Changing a nanobody against an Lrp/AsnC family regulator

The target is an Lrp/AsnC family transcriptional regulator from a Chloroflexota bacterium.

Target sequence, possibly a single domain: MTSRSYVLLDVAQDKSQQAAETLRGEAGVVGADLVDGPPDVVVILEAPERMKLAQLITQAFQAVQSSVNRVYLLPVCREMTARPFSGAAERRRK

Starting nanobody, numbered sequentially along the chain: QVQLQESGGGLVQPGGSLRLSCAASGRISSTSSMSWFRQAPGKEREFVATAFSSGRLRFYADSVQGRFTVSRDNAKNTVYLQMNSLKPEDTAVYYCAILPPPRSPDGRWYWGQGTQVTVSS

Structure prediction before any mutation:
Amino acid sequence: MTSRSYVLLDVAQDKSQQAAETLRGEAGVVGADLVDGPPDVVVILEAPERMKLAQLITQAFQAVQSSVNRVYLLPVCREMTARPFSGAAERRRK
Amino acid sequence: QVQLQESGGGLVQPGGSLRLSCAASGRISSTSSMSWFRQAPGKEREFVATAFSSGRLRFYADSVQGRFTVSRDNAKNTVYLQMNSLKPEDTAVYYCAILPPPRSPDGRWYWGQGTQVTVSS
Repeated sequence: MTSRSYVLLDVAQDKSQQAAETLRGEAGVVGADLVDGPPDVVVILEAPERMKLAQLITQAFQAVQSSVNRVYLLPVCREMTARPFSGAAERRRK
Repeated sequence: QVQLQESGGGLVQPGGSLRLSCAASGRISSTSSMSWFRQAPGKEREFVATAFSSGRLRFYADSVQGRFTVSRDNAKNTVYLQMNSLKPEDTAVYYCAILPPPRSPDGRWYWGQGTQVTVSS
């Protein structure tokens, strides 16, 4: 089962492109894209399981920590493989 | 080598607060992150929070967001976890962990021995 996290970053003064480029090179990062306004960068990370995901998120943010002002971690719904109803109807938050 | 020592665990009533501390000794990279994990009986160890060395950058599991605050004192190589509004489901052994920044993605966590937190209803 793959664990996935969506992370939103507020990035310091004009460092968004550099941060996104650095993040794209980190293990587990499947995407890092600039967006207009706060937040400045959207990052998608994946790992085979939750402990490895925590490791990869931590390593990626170590690489950009001097440029990042805030991090917002989005709760990840269960992976949707072939059951759109269960994913859409599931209310497992907090 | 890094050695980690947790303290501050104990028994507390629901709604109560505890503050955990973890002091690190040995060689620690100036860019190492310091993290908290927990393991409840019969469950897998799970991530709780990370304090990065850059100061205010902090990262939390969804289940503790808004209730727990991680902080660190870089001069003392110490990480803290302020746990407020504690619930029985927060009962676990809490572990301090360090992930040194490797030049490669195969870095490994260094673990403390853990401190027990019990929230009795």

All structures and effects described here come from computer prediction, and none has been measured.

What does S54T do in CDR2, where Ser54 hydrogen-bonds through its backbone to the target's Gln65? Predicted binding is about the same, so the starting design stays. Thr54 rests against Gln65 without that bond, and the binder's Pro102 meets target Gln62, perhaps an even trade.

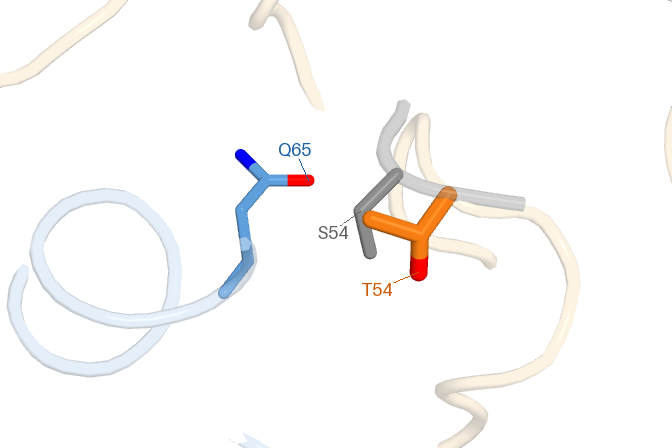
S54T beside target Gln65, with the old side chain gray, the new one orange and the target blue. In every panel, a dashed line is a polar contact in that particular model; the discussion ignores those that don't recur across predictions.

What about S53L/D106S, when Ser53 bonds to target Gln65 through backbone and side chain, and Asp106 in CDR3 only grazes target Gln55? This variant is predicted to bind far more weakly and cannot be placed reliably. Leucine has no hydroxyl to offer Gln65, a plausible cause, though Ser106 may contribute.

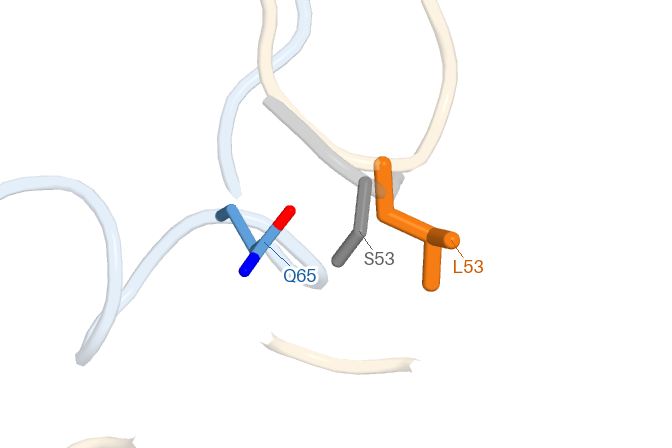
S53L with target Gln65.

How does S54N/F59W fare, altering Ser54 by the target's Gln65 and replacing a CDR2 ring that lies against its Ile57 and Leu73? It is predicted to bind more tightly and becomes the best design so far. Asn54 adds a hydrogen bond to the Gln65 backbone, while Trp59 keeps the old contacts and reaches target Ala54 and Thr58. The binder's Arg56 also gains bonds to target Val68 and Asn69. Wider nonpolar coverage, added hydrogen bonding or both could be responsible.

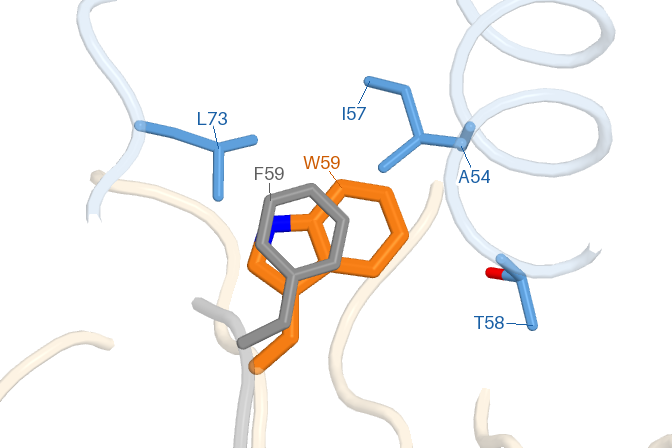
F59W among target Ala54, Ile57, Thr58 and Leu73.

What follows from W109L in CDR3, where Trp109 covers target Gln55 and Thr58? The nanobody is predicted to bind more weakly, so tryptophan stays. Leu109 reaches only Gln55, and the backbones of binder Thr31 and Leu99 lose bonds to target Gln62. Leucine is probably too small to span this stretch of helix.

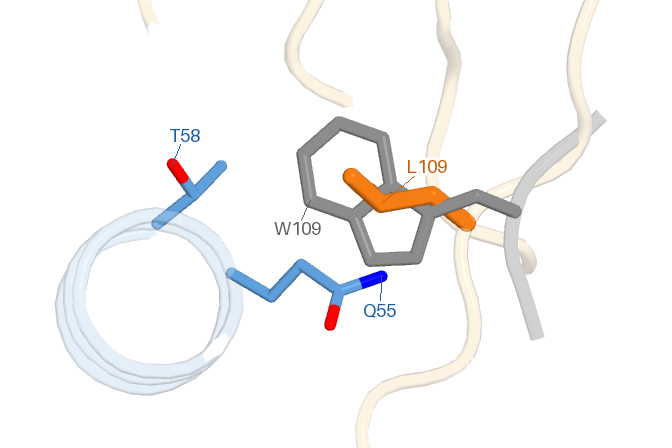
W109L with target Gln55 and Thr58.

And P101Q, at a CDR3 proline that just brushes target Gln62? Tighter binding is predicted, and the change is carried forward. The contacts do not explain why: Gln101 finds no lasting partner here, and although binder Ser33 settles against Gln62, Thr31 and Leu99 lose backbone bonds to it. Removing proline's rigid ring may let the loop relax.

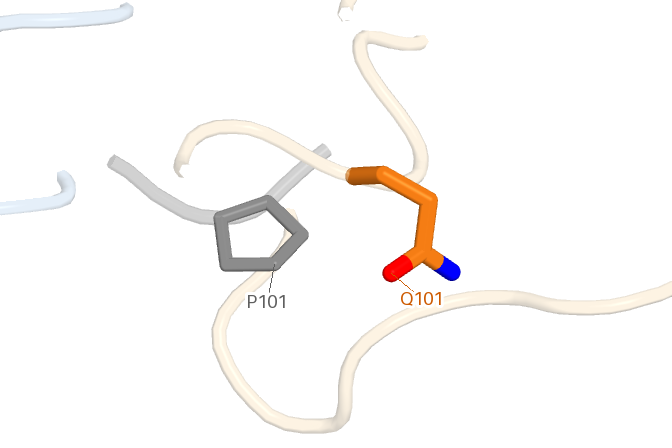
P101Q, with the old binder laid onto the new pose and no target residue near enough to draw.

What happens with W59F/G107A, given that Trp59 spans target Ala54, Ile57, Thr58 and Leu73, while Gly107 in CDR3 has no stable contact? The pair is predicted to bind more weakly and is dropped. Phe59 touches target Ile57, Val71 and Leu73 but leaves Ala54 and Thr58, and Ala107 finds no partner. This fits a preference for the larger ring, although alanine could also strain the loop.

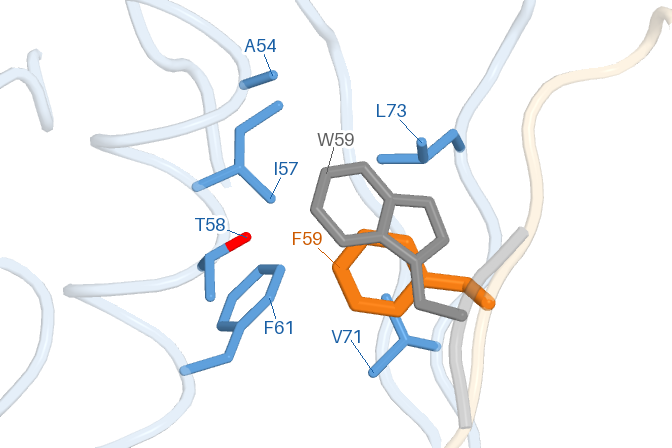
W59F among target Ala54, Ile57, Thr58, Phe61, Val71 and Leu73.

Where does T31G/L57M lead, when the backbone of Thr31 in CDR1 bonds to target Gln65 and Leu57 in CDR2 lies along target Val68, Arg70 and Val71? Predicted to bind more tightly, it becomes the best design so far. Gly31 keeps the bond, which needs no side chain. Met57 trades Arg70 for the target's Phe61 and Gln65, and binder Leu99 and Pro100 gain contact with target Gln62. Flexible methionine may fit better between helix and strand, but its share cannot be separated from glycine's.

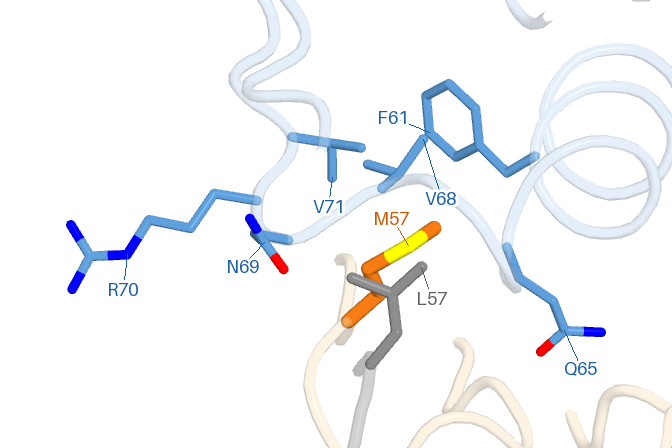
L57M with target Phe61, Gln65, Val68, Asn69, Arg70 and Val71.

What does T50F/S53L do in CDR2, where Thr50 skims target Thr58 and Ser53 bonds to target Gln65? Binding is predicted to be far weaker, and neither change is kept. Phe50 meets target Phe61, but Leu53 has no steady contact and neighboring Asn54 bonds differently to Gln65. Disturbing this polar network probably costs more than the new ring offers.

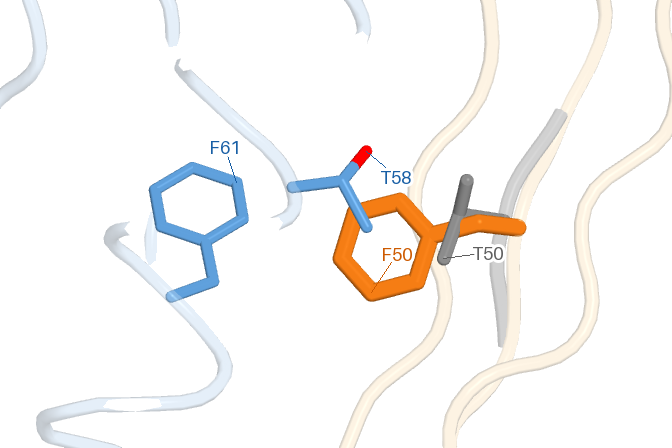
T50F with target Thr58 and Phe61.

How about N54Y/L99R, with Asn54 bonded to the backbone of target Gln65 and Val68, and Leu99 in CDR3 lying across target Thr58, Gln59 and Gln62? The variant is predicted to bind far more weakly and is set aside. Tyr54 leans on target Gln65 and Ser66 without bonding to their backbone, and Arg99 retains only Gln59. Both larger side chains seem poorly matched to the surface.

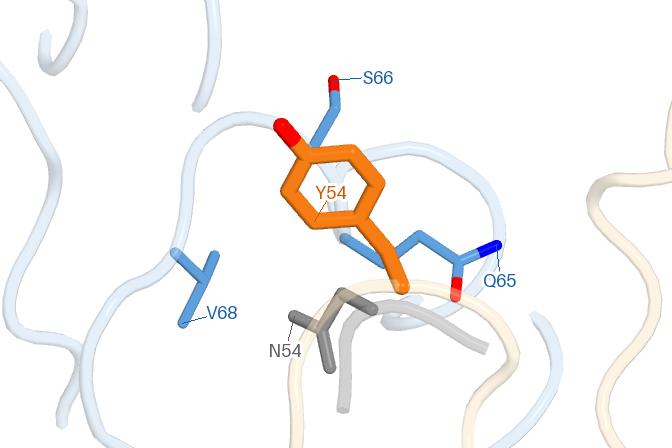
N54Y near target Gln65, Ser66 and Val68.

What comes of F52Y/R56H in CDR2, where Phe52 covers target Thr58, Phe61 and Gln62, while Arg56 touches target Asn69 and bonds to the target backbone at Gln65 and Val68? Weaker binding is predicted, so both old residues stay. Tyr52 keeps the ring contacts and adds a bond to the Thr58 backbone, but His56 holds only Asn69. Histidine may lack arginine's reach, or the added hydroxyl may shift the loop.

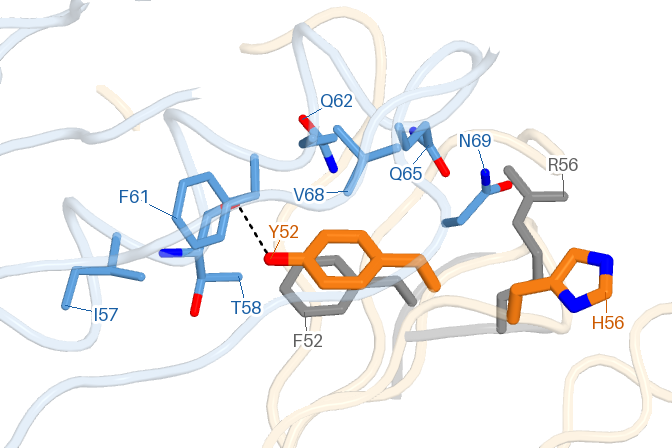
F52Y/R56H with target Ile57, Thr58, Phe61, Gln62, Gln65, Val68 and Asn69.

What if F52K/W109Y replaces both the ring on target Thr58, Phe61 and Gln62 and the ring on target Gln55 and Thr58? The result is predicted to bind far more weakly and is discarded. No dependable arrangement of the complex emerges. Burying lysine's charge beside Phe61 would likely be costly, and tyrosine offers less surface than tryptophan.

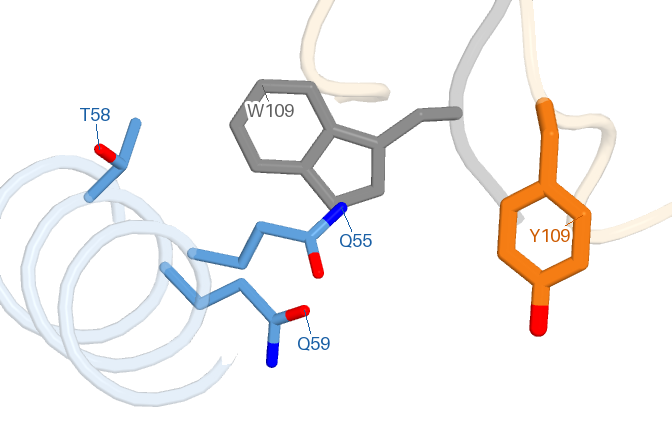
W109Y laid onto the earlier design's pose, with target Gln55, Thr58 and Gln59.

How does S32Q/R103Q turn out, when Ser32 in CDR1 grazes target Gln62, and Arg103 in CDR3 forms a salt bridge with target Glu26 and bonds to the backbone of target Gln59? It is predicted to bind more weakly and is not kept. Gln32 remains marginal, and Gln103 makes no lasting contact. Losing the charge pair is the likeliest reason.

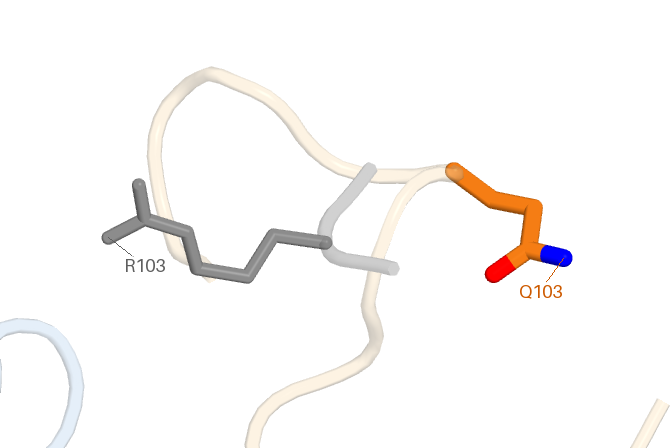
R103Q, with the old binder laid onto the new pose and no target residue within drawing range.

And S33N/R56V, where Ser33 in CDR1 hydrogen-bonds to target Gln62, and Arg56 reaches target Gln65, Val68 and Asn69? Predicted binding is weaker, leaving the best design so far unchanged. Asn33 gains a bond to Gln65, but Val56 loses touch with the target, and binder Phe52 leaves target Thr58 and Gln62. Valine's side chain cannot hydrogen-bond, and asparagine may crowd its neighbors.

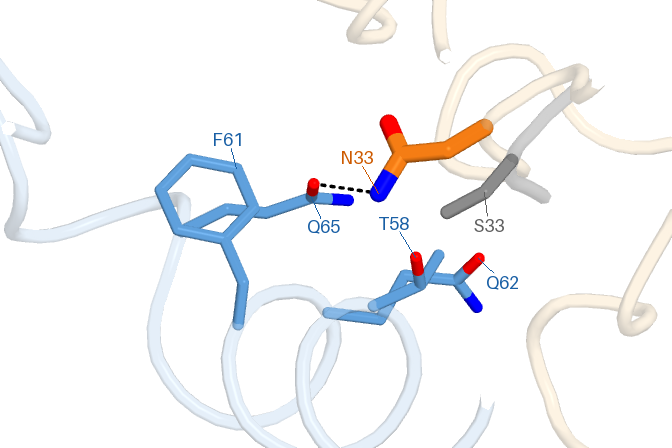
S33N with target Thr58, Phe61, Gln62 and Gln65.

What is the effect of S33G/L99F, given Ser33's bonds to target Gln62 and Leu99's seat on target Thr58, Gln59 and Gln62? This pair is predicted to bind far more weakly and is dropped. Gly33 hardly reaches Gln62, Phe99 sits on target Gln55 and Gln59, and binder Ser53 and Asn54 lose bonds to target Gln65. Loosening the hold on Gln62 may unsettle CDR2 as well.

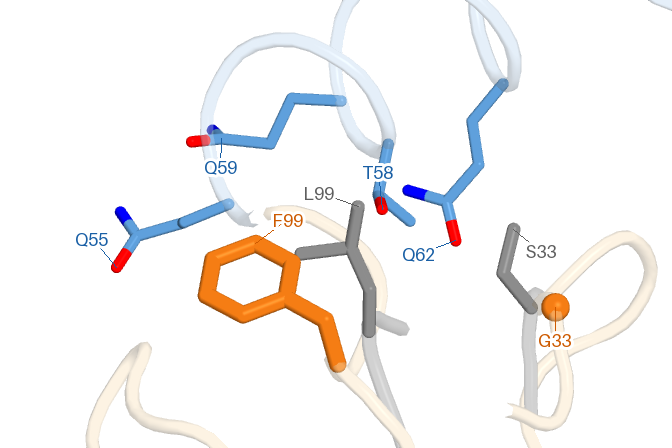
S33G/L99F with target Gln55, Thr58, Gln59 and Gln62.

What happens when S33V/S53N replaces the serines bonded to target Gln62 and Gln65, respectively? Far weaker binding is predicted, and the serines stay. Val33 touches target Thr58 instead, Asn53 scarcely meets Gln65, and the backbone bond from binder Gly31 moves from Gln65 to Gln62. Polarity alone appears insufficient at position 53, where size probably matters too.

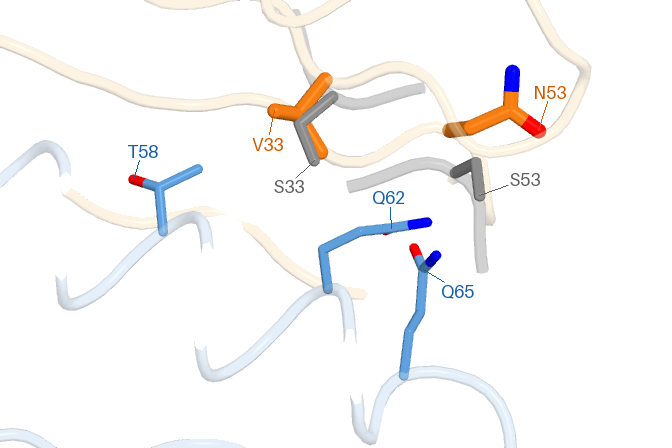
S33V/S53N with target Thr58, Gln62 and Gln65.

How does R103I/W109Y compare, with Arg103 engaging target Glu26 and Gln59, and Trp109 covering target Gln55 and Thr58? It is predicted to bind more weakly than the best design so far and is set aside. Ile103 touches Gln59 but cannot form the salt bridge, and Tyr109, like leucine earlier, misses Thr58. Either loss could account for the result.

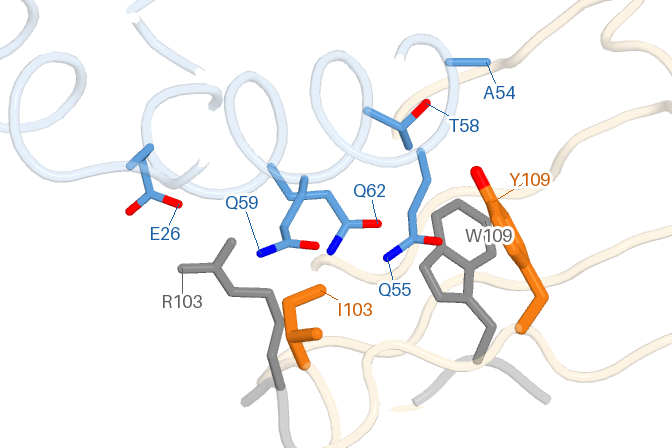
R103I/W109Y with target Glu26, Ala54, Gln55, Thr58, Gln59 and Gln62.

What about S33R/S53Q, which puts longer polar side chains where serines bond to target Gln62 and Gln65? The variant is predicted to bind far more weakly, and its position on the target is uncertain. Both new residues can form hydrogen bonds, so lack of room is a plausible explanation.

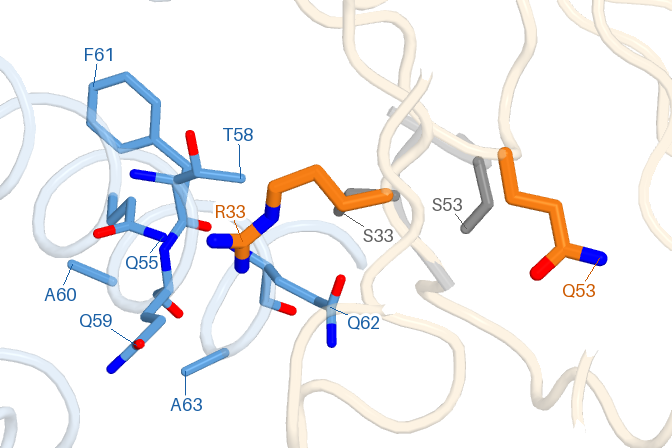
S33R/S53Q laid onto the earlier design's pose, with target Gln55, Thr58, Gln59, Ala60, Phe61, Gln62 and Ala63.

Which design is best overall? It carries T31G/S54N/L57M/F59W/P101Q and is predicted to bind far more tightly than the start, with moderate confidence in the modelled interface.

Final sequence: QVQLQESGGGLVQPGGSLRLSCAASGRISSGSSMSWFRQAPGKEREFVATAFSNGRMRWYADSVQGRFTVSRDNAKNTVYLQMNSLKPEDTAVYYCAILPQPRSPDGRWYWGQGTQVTVSS

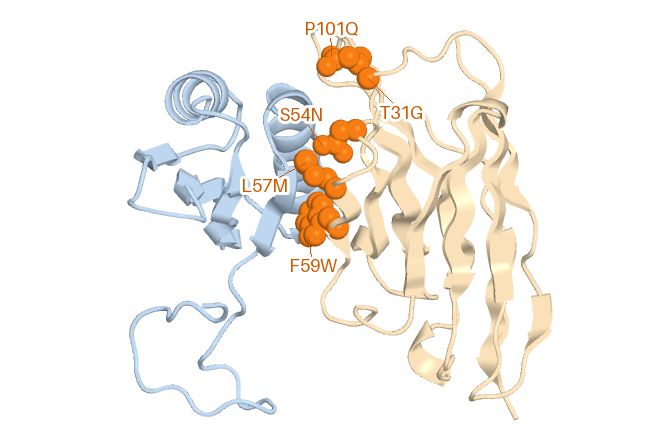
The final complex, with the target pale blue, the binder pale orange and side chains that differ from the start as orange spheres.

What does this target want from a binder? The predictions favor large nonpolar side chains along the target helix from Ala54 to Gln62 and the adjoining strand, supplied by the binder's Phe52, Met57, Trp59, Leu99 and Trp109. They favor small hydrogen-bonding serines at binder positions 33 and 53, facing target Gln62 and Gln65. Around these, binder Asn54 and Arg56 bond to the target backbone, Arg103 offers a positive charge to target Glu26, and glutamine is preferred to proline at binder position 101.

The predictions argue against replacing either serine, shrinking Trp59 or Trp109, removing Arg56 or Arg103, placing charge at binder positions 52 or 99, or adding rings at 54 or 99. Most of these preferences are inferred from paired changes, and only those for Trp109 and Gln101 are backed by a change made alone.